# A nanobody against a PqqD family protein: the strand and the helices beside it

A tyrosine marks this site, sitting on a strand next to a helical surface of hydrophobic and acidic side chains. The target is a PqqD family protein from an unclassified Candidatus Omnitrophota bacterium, and the binder is a nanobody. All structures are predicted, and every binding outcome is computed from them rather than measured.

Target sequence: MVTSGFWNRVYRKNSNFIAREIAGEIIIVPIKREAQELSAIYNLSNEVAVRIWKLINGKRTLSEIKEKILQEFDVKEQQLKKDLREFIADLEKVGAVKKK

Starting nanobody: DVQLVESGGGLVQAGGSLGLSCAASGTTSKVYTMGWYRQAPGKQREMVATSSSGGRTNYADSAKGRFTISRDNAKNTVYLQMNSLKPEDTAVYYCNYQVKRPFDSTITYWGQGTQVTVSS

Co-folded model of the target and the binder:
Amino acid sequence: MVTSGFWNRVYRKNSNFIAREIAGEIIIVPIKREAQELSAIYNLSNEVAVRIWKLINGKRTLSEIKEKILQEFDVKEQQLKKDLREFIADLEKVGAVKKK
Amino acid sequence: DVQLVESGGGLVQAGGSLGLSCAASGTTSKVYTMGWYRQAPGKQREMVATSSSGGRTNYADSAKGRFTISRDNAKNTVYLQMNSLKPEDTAVYYCNYQVKRPFDSTITYWGQGTQVTVSS
Repeated sequence: MVTSGFWNRVYRKNSNFIAREIAGEIIIVPIKREAQELSAIYNLSNEVAVRIWKLINGKRTLSEIKEKILQEFDVKEQQLKKDLREFIADLEKVGAVKKK
Repeated sequence: DVQLVESGGGLVQAGGSLGLSCAASGTTSKVYTMGWYRQAPGKQREMVATSSSGGRTNYADSAKGRFTISRDNAKNTVYLQMNSLKPEDTAVYYCNYQVKRPFDSTITYWGQGTQVTVSS
């Protein structure tokens, strides 16, 4: 039995958010249905973060995303695992991604 | 979740003064920047002043010498004292709260804004 763990999760982008790429950075903003409350804007200014965002497609597991990042960038796996956990948790907390 | 509540806007004559305040609640970060931005009709939103949790401040050229940002970290509240107001200061004023996260990403929370109108 494969336990349901973080690395087997699949996330998709929330259609209630718009992502715009400007000069190699990505700005993620909510569609303005909740304007009377808080609008959270997530800015991705690092090439690794931008790549992770582009790899989230509703089909790839987080493990598959991690492995693609390790193939494409010179990063240490243990540090990437820690940072990716926080990054995905942040995106989920603001609502930009949803667990599938 | 982080909520921002702005107050202090209104109508004032040129040369007058106004004080704005913005309280942030629900923050999970001890290292954060708060700031004031404004947007006049037909213009892009622009920075007015920012204040880091470590006390560093930054002002737009248009605000220097007339506006003062301050903060109360115990209340998670940022203030903007605006003196010698001019009609060109007329705008919706927004506060924000910025937190840096992994991979140099940034989460920015915005308030809903408060109208400042400076009559001639």

Numbering is sequential along each chain, not an antibody scheme. Every change is to the binder, and each mutant is compared with the template, the best design up to that point.

At the start, the binder's CDR3 loop pairs with the target strand and covers target Tyr42. Binder Phe103 reaches in among the helices, and Arg101 meets the acidic target residues Glu86 and Asp90.

## The strand edge and the helical pocket

Thr106 to Ile leaves the nanobody an about equally good binder in the prediction. Both residues make a backbone hydrogen bond with the backbone of target Asn43, which probably explains why the side chain can vary. The template keeps Thr.

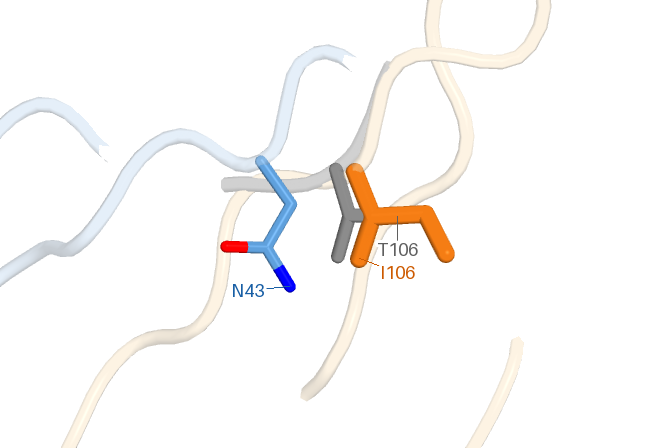
Thr106 to Ile beside target Asn43, with the old side chain gray, the new one orange and target residues blue. In every panel, a dashed line is a polar contact in that particular model; only those that persist from model to model count as bonds in the text.

Phe103 to Asn, Asp104 to Met and Ser105 to Ala together seem to hurt predicted binding badly. No reliable complex emerges. In the template, Phe103 fills a pocket lined by target Val48, Ala49, Ile52, Leu80, Leu84 and Phe87, Asp104 bonds through its backbone to target Ser45, and Ser105 hydrogen-bonds to target Tyr42. Polar Asn looks ill suited to that pocket, but the changes cannot be separated here.

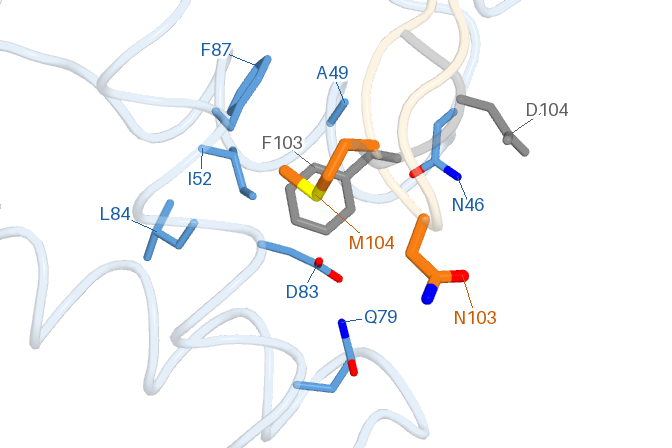
Phe103 to Asn and Asp104 to Met, with target Asn46, Ala49, Ile52, Asp83 and Phe87 among the residues drawn.

The mutant with Phe103 to Asn, Ile107 to Phe and Tyr109 to Ile is a far weaker predicted hit than the template. Its placement is also uncertain. Besides the pocket residue, it alters Ile107, which rests against target Tyr42, Asp90 and Val94, and Tyr109, which covers target Ala40. The recurring Asn103 is a suspect, though not isolated.

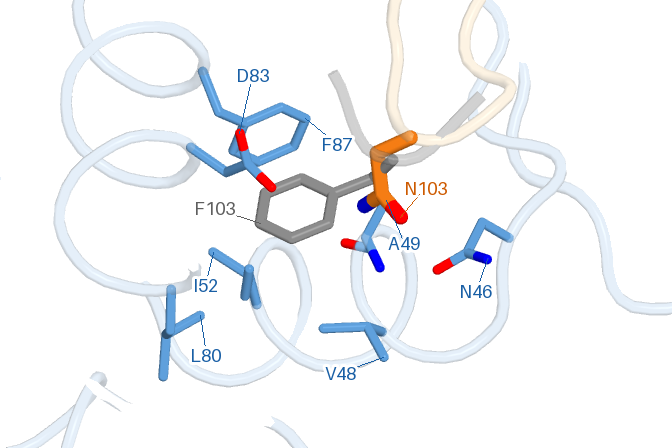
Phe103 to Asn, laid onto the template's pose, near target Val48, Ala49, Ile52 and Phe87.

## The acidic rim and the surface around target Tyr42

The calculations indicate that Arg101 to Tyr strongly disfavors complex formation. The model no longer settles on a binding position. Arg forms salt bridges with target Glu86 and Asp90, which a neutral ring cannot do, so this rim likely prefers a positive charge.

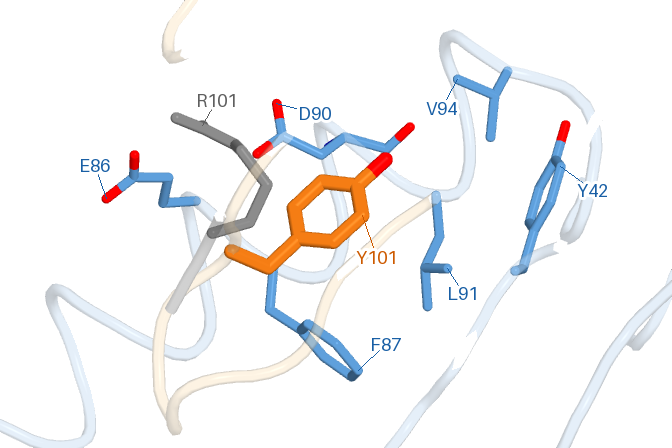
Arg101 to Tyr near target Tyr42, Glu86 and Asp90.

With Pro102 to Lys, Ser105 to Trp and Ile107 to Val, predicted affinity falls sharply. There is no dependable structure to inspect. The template's Pro102 lies against target Asp83 and Glu86, and Ser105 against target Tyr42 and Leu44. A looser loop, crowding by Trp or the shorter reach of Val could each contribute.

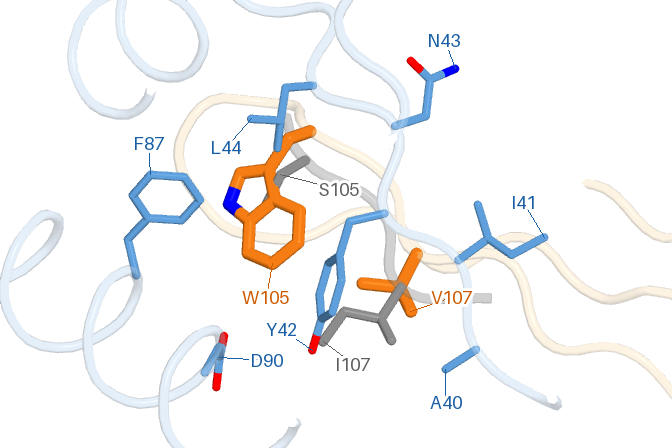
Ser105 to Trp and Ile107 to Val near target Tyr42, Leu44, Phe87 and Asp90.

Arg101 to Lys, Thr106 to Ile and Ile107 to Trp leave the nanobody a stronger predicted binder. Lys retains the salt bridge to target Asp90, though not to Glu86, and Ile106 keeps its backbone bond. Trp107 covers what Ile did and also reaches target Leu91. Target Tyr42 gains binder Tyr109 as a neighbor and loses Ser105. The broad indole is a plausible source of the gain, but it is not tested alone. All three changes enter the template.

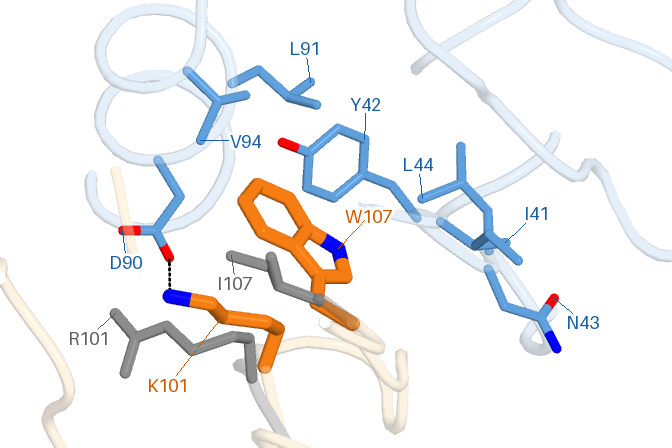
Ile107 to Trp and Arg101 to Lys near target Tyr42, Asp90, Leu91 and Val94.

## The CDR3 tip

Ser105 to Gly seems to hurt modelled binding severely. The complex becomes uncertain, although Ser105 now rests only on target Leu44. So small a contact hardly explains the loss; glycine may make the loop too flexible to hold its shape.

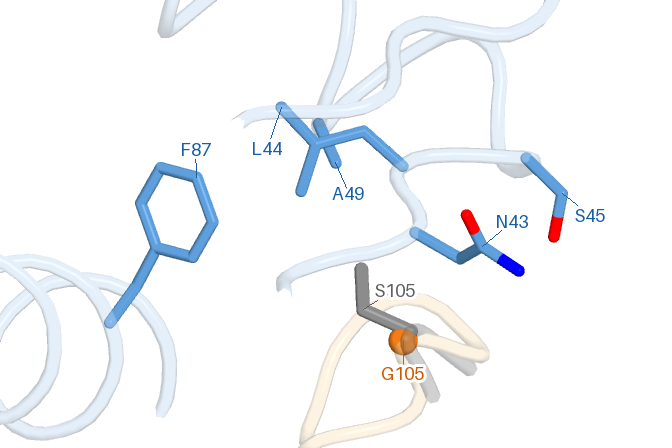
Ser105 to Gly near target Asn43, Leu44, Ser45, Ala49 and Phe87.

The mutant with Pro102 to Ala, Phe103 to Leu and Tyr109 to Leu is a predicted hit comparable to the template. Ala102 trades target Asp83 for Phe87. Leu103 fills less of the pocket but still meets target Val48, Ala49 and Phe87, while Leu109 keeps target Ala40 and loses Tyr42. The Lys101 salt bridge also disappears. Hydrophobic replacements appear tolerable in this combination, though gains and losses may offset. None is kept.

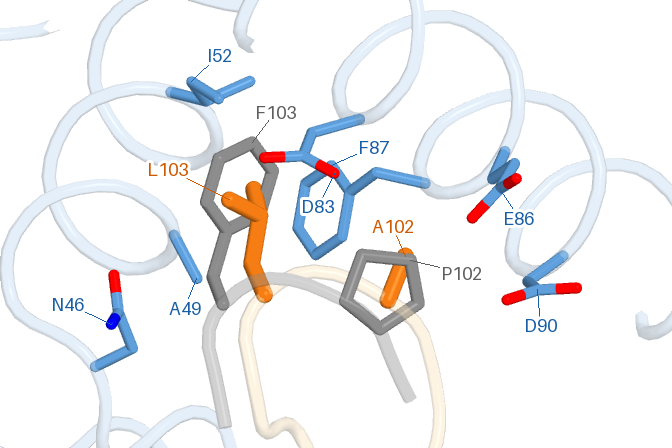
Phe103 to Leu and Pro102 to Ala near target Ala49, Ile52, Asp83, Glu86 and Phe87.

The calculations indicate that Asp104 to Gln favors complex formation. The backbone bond to target Ser45 is the same before and after, so this residue's contacts do not explain the gain. Removing a negative charge near an acidic surface may help. Gln104 joins the template.

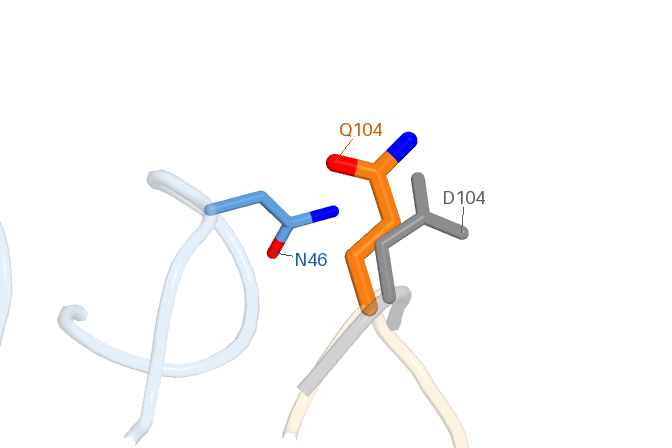
Asp104 to Gln beside target Asn46.

## Side chains along the paired strand

With Trp107 to Tyr and Tyr109 to His, predicted affinity drops steeply. The binder cannot be placed with confidence. In the template, Trp107 spans target Tyr42, Leu44, Asp90 and Leu91, and Tyr109 covers target Ala40 and Tyr42. Both replacements are smaller and more polar, and either could weaken this cover.

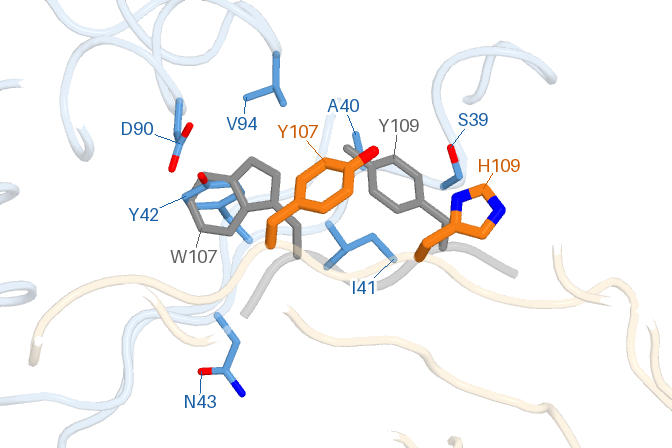
Trp107 to Tyr and Tyr109 to His near target Ala40, Tyr42, Asp90 and Val94.

Trp107 to Leu leaves the nanobody a much weaker predicted binder. Leu meets target Tyr42 and Val94 but gives up Leu44, Asp90 and Leu91. Binder Lys101 and Ser105 now touch target Tyr42, while Tyr109 loses it. This single change suggests that hydrophobicity is not enough, and that the indole's breadth matters for bridging strand and helix.

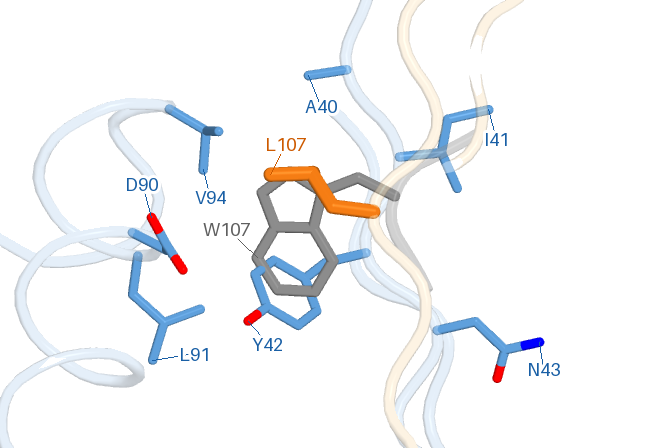
Trp107 to Leu near target Tyr42, Asp90, Leu91 and Val94.

Thr108 to Ser with Tyr109 to Ser seems to do major harm to predicted binding. No trustworthy arrangement results. Thr108 pairs its backbone with target Ile41, which Ser could also do, but Ser favors strands less. Ser109 also removes the ring over target Ala40 and Tyr42. Either effect may be responsible.

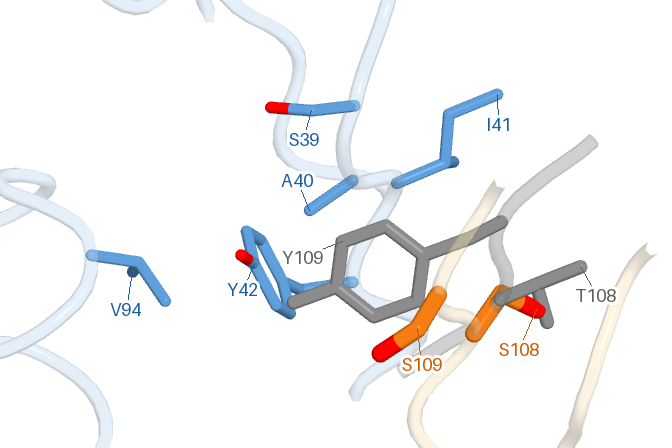
Tyr109 to Ser and Thr108 to Ser along target Ser39, Ala40, Ile41 and Tyr42.

## The helical face and the outer loops

The mutant with Tyr32 to Asn and Pro102 to Val is a stronger predicted hit than the template. Position 32, in CDR1, has no stable target contact in either form. Val102 keeps target Glu86 and Phe87 and releases Asp83. Elsewhere, binder Asp1 gains a hydrogen bond to target Tyr42 and binder Thr27 meets target Lys93, while Phe103 loses target Leu80 and Leu84, and Ser105 slips from Leu44. This suggests a small reseating that cannot be assigned to either change. Both are carried forward.

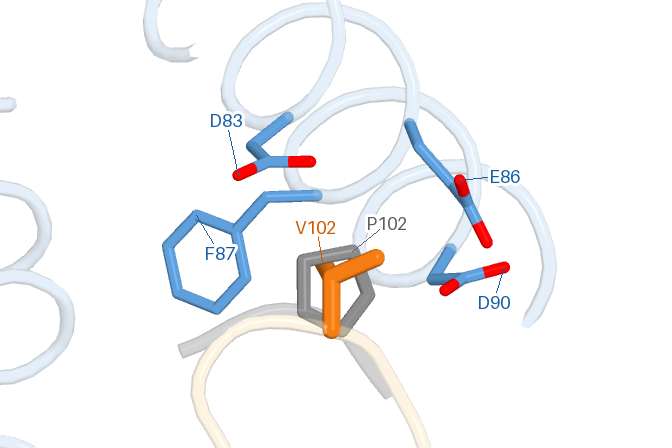
Pro102 to Val near target Asp83, Glu86, Phe87 and Asp90.

The calculations indicate that Phe103 to Asn strongly disfavors complex formation. The binder loses its well-defined position. Made alone, this change shows the importance of the residue facing target Val48, Ala49, Ile52 and Phe87. Since Leu was tolerated in combination, the likely requirement is hydrophobic bulk, which a small amide cannot supply.

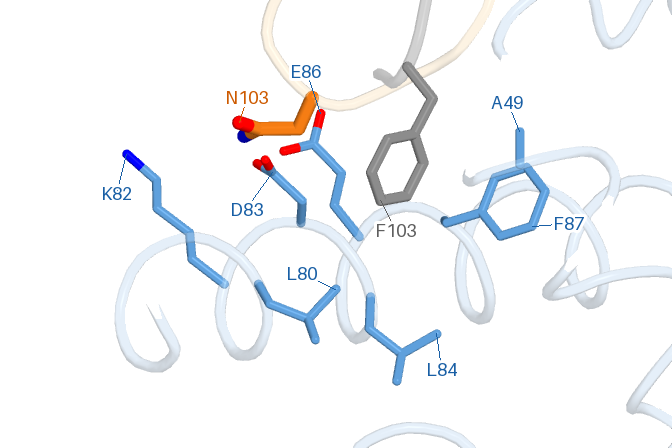
Phe103 to Asn, laid onto the template's pose, near target Ala49, Leu80, Asp83, Leu84 and Phe87.

With Thr28 to Ile, Ser29 to Asp and Arg56 to Ser, predicted affinity roughly holds. These CDR1 and CDR2 positions make no lasting target contact before or after. Binder Asp1 loses its bond to target Tyr42, suggesting that bond is dispensable. The template is unchanged.

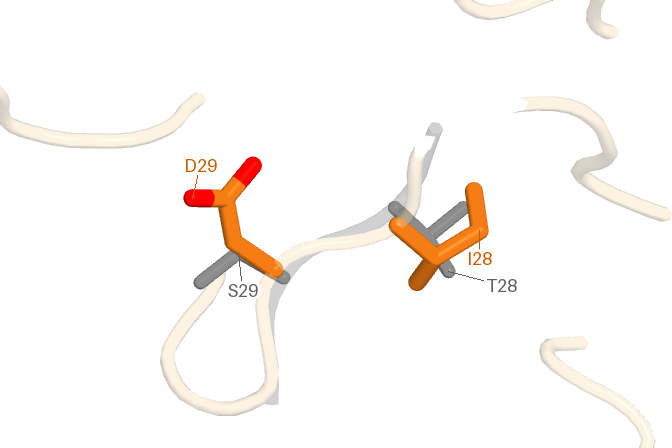
Thr28 to Ile and Ser29 to Asp, with no target residue close enough to draw.

## The flanks of binder Trp107

Ser105 to Thr with Tyr109 to His leaves the nanobody a far weaker predicted binder. Ser105 only grazes the target, whereas Thr rests on target Leu44, and Trp107 shifts from Leu44 toward Val94. His109 merely brushes target Ala40 and Tyr42, which Tyr covered, and the Asp1 bond is lost. Crowding at 105 and thinner cover at 109 are both plausible causes.

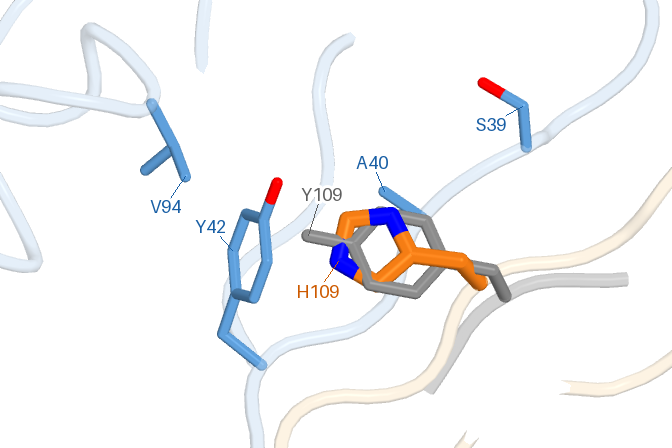
Tyr109 to His near target Ser39, Ala40, Tyr42 and Val94.

Ser105 to Phe with Tyr109 to Trp seems to hurt predicted binding greatly. The model finds no convincing fit. Ser105 sits close to target Asn43, Leu44, Ala49 and Phe87, where a ring may lack room, but the larger Trp109 over target Ala40 and Tyr42 could also interfere. Neither is kept.

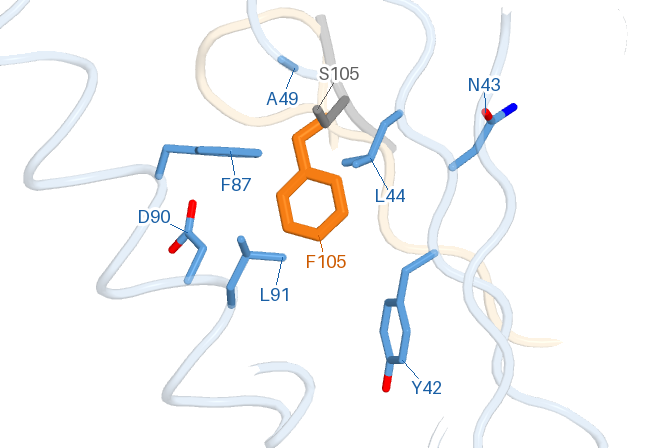
Ser105 to Phe near target Tyr42, Asn43, Leu44, Ala49 and Phe87.

## What this target wants

The best design carries Tyr32 to Asn, Arg101 to Lys, Pro102 to Val, Asp104 to Gln, Thr106 to Ile and Ile107 to Trp. It is predicted to bind far better than the start, with a confidently modelled interface.

Final nanobody: DVQLVESGGGLVQAGGSLGLSCAASGTTSKVNTMGWYRQAPGKQREMVATSSSGGRTNYADSAKGRFTISRDNAKNTVYLQMNSLKPEDTAVYYCNYQVKKVFQSIWTYWGQGTQVTVSS

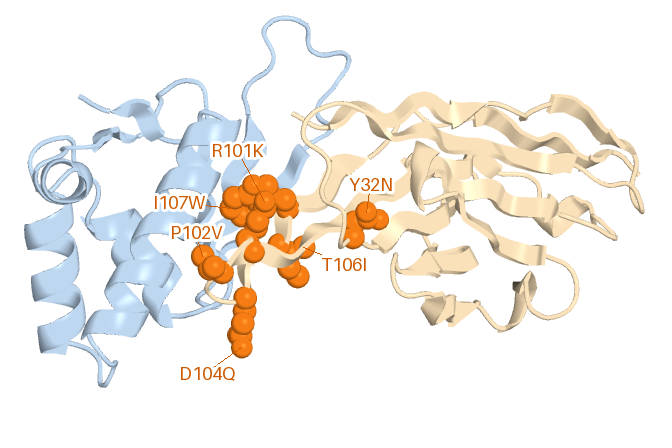
The whole final complex, with the target pale blue, the binder pale orange and side chains that differ from the start as orange spheres.

The predictions favor a CDR3 whose positions 106, 108 and 110 pair backbone to backbone with target Asn43, Ile41 and Ser39. Two hydrophobic anchors carry the side-chain interface: Phe103 in the pocket by target Val48, Ala49, Ile52 and Phe87, and Trp107 across target Tyr42, Leu44 and Leu91. Around them, the models prefer a positive residue at 101 facing target Asp90, neutral Gln over Asp at 104, and Ser at 105. Compact nonpolar residues suit 102, and Tyr109 covers target Ala40 and Tyr42, although neither position is changed alone.

The changes to avoid on these predictions are Tyr at 101, Asn at 103, Gly at 105 and Leu in place of Trp107. Larger residues at 105 and small or polar ones at 109 also look unfavorable, on the weaker evidence of combined changes.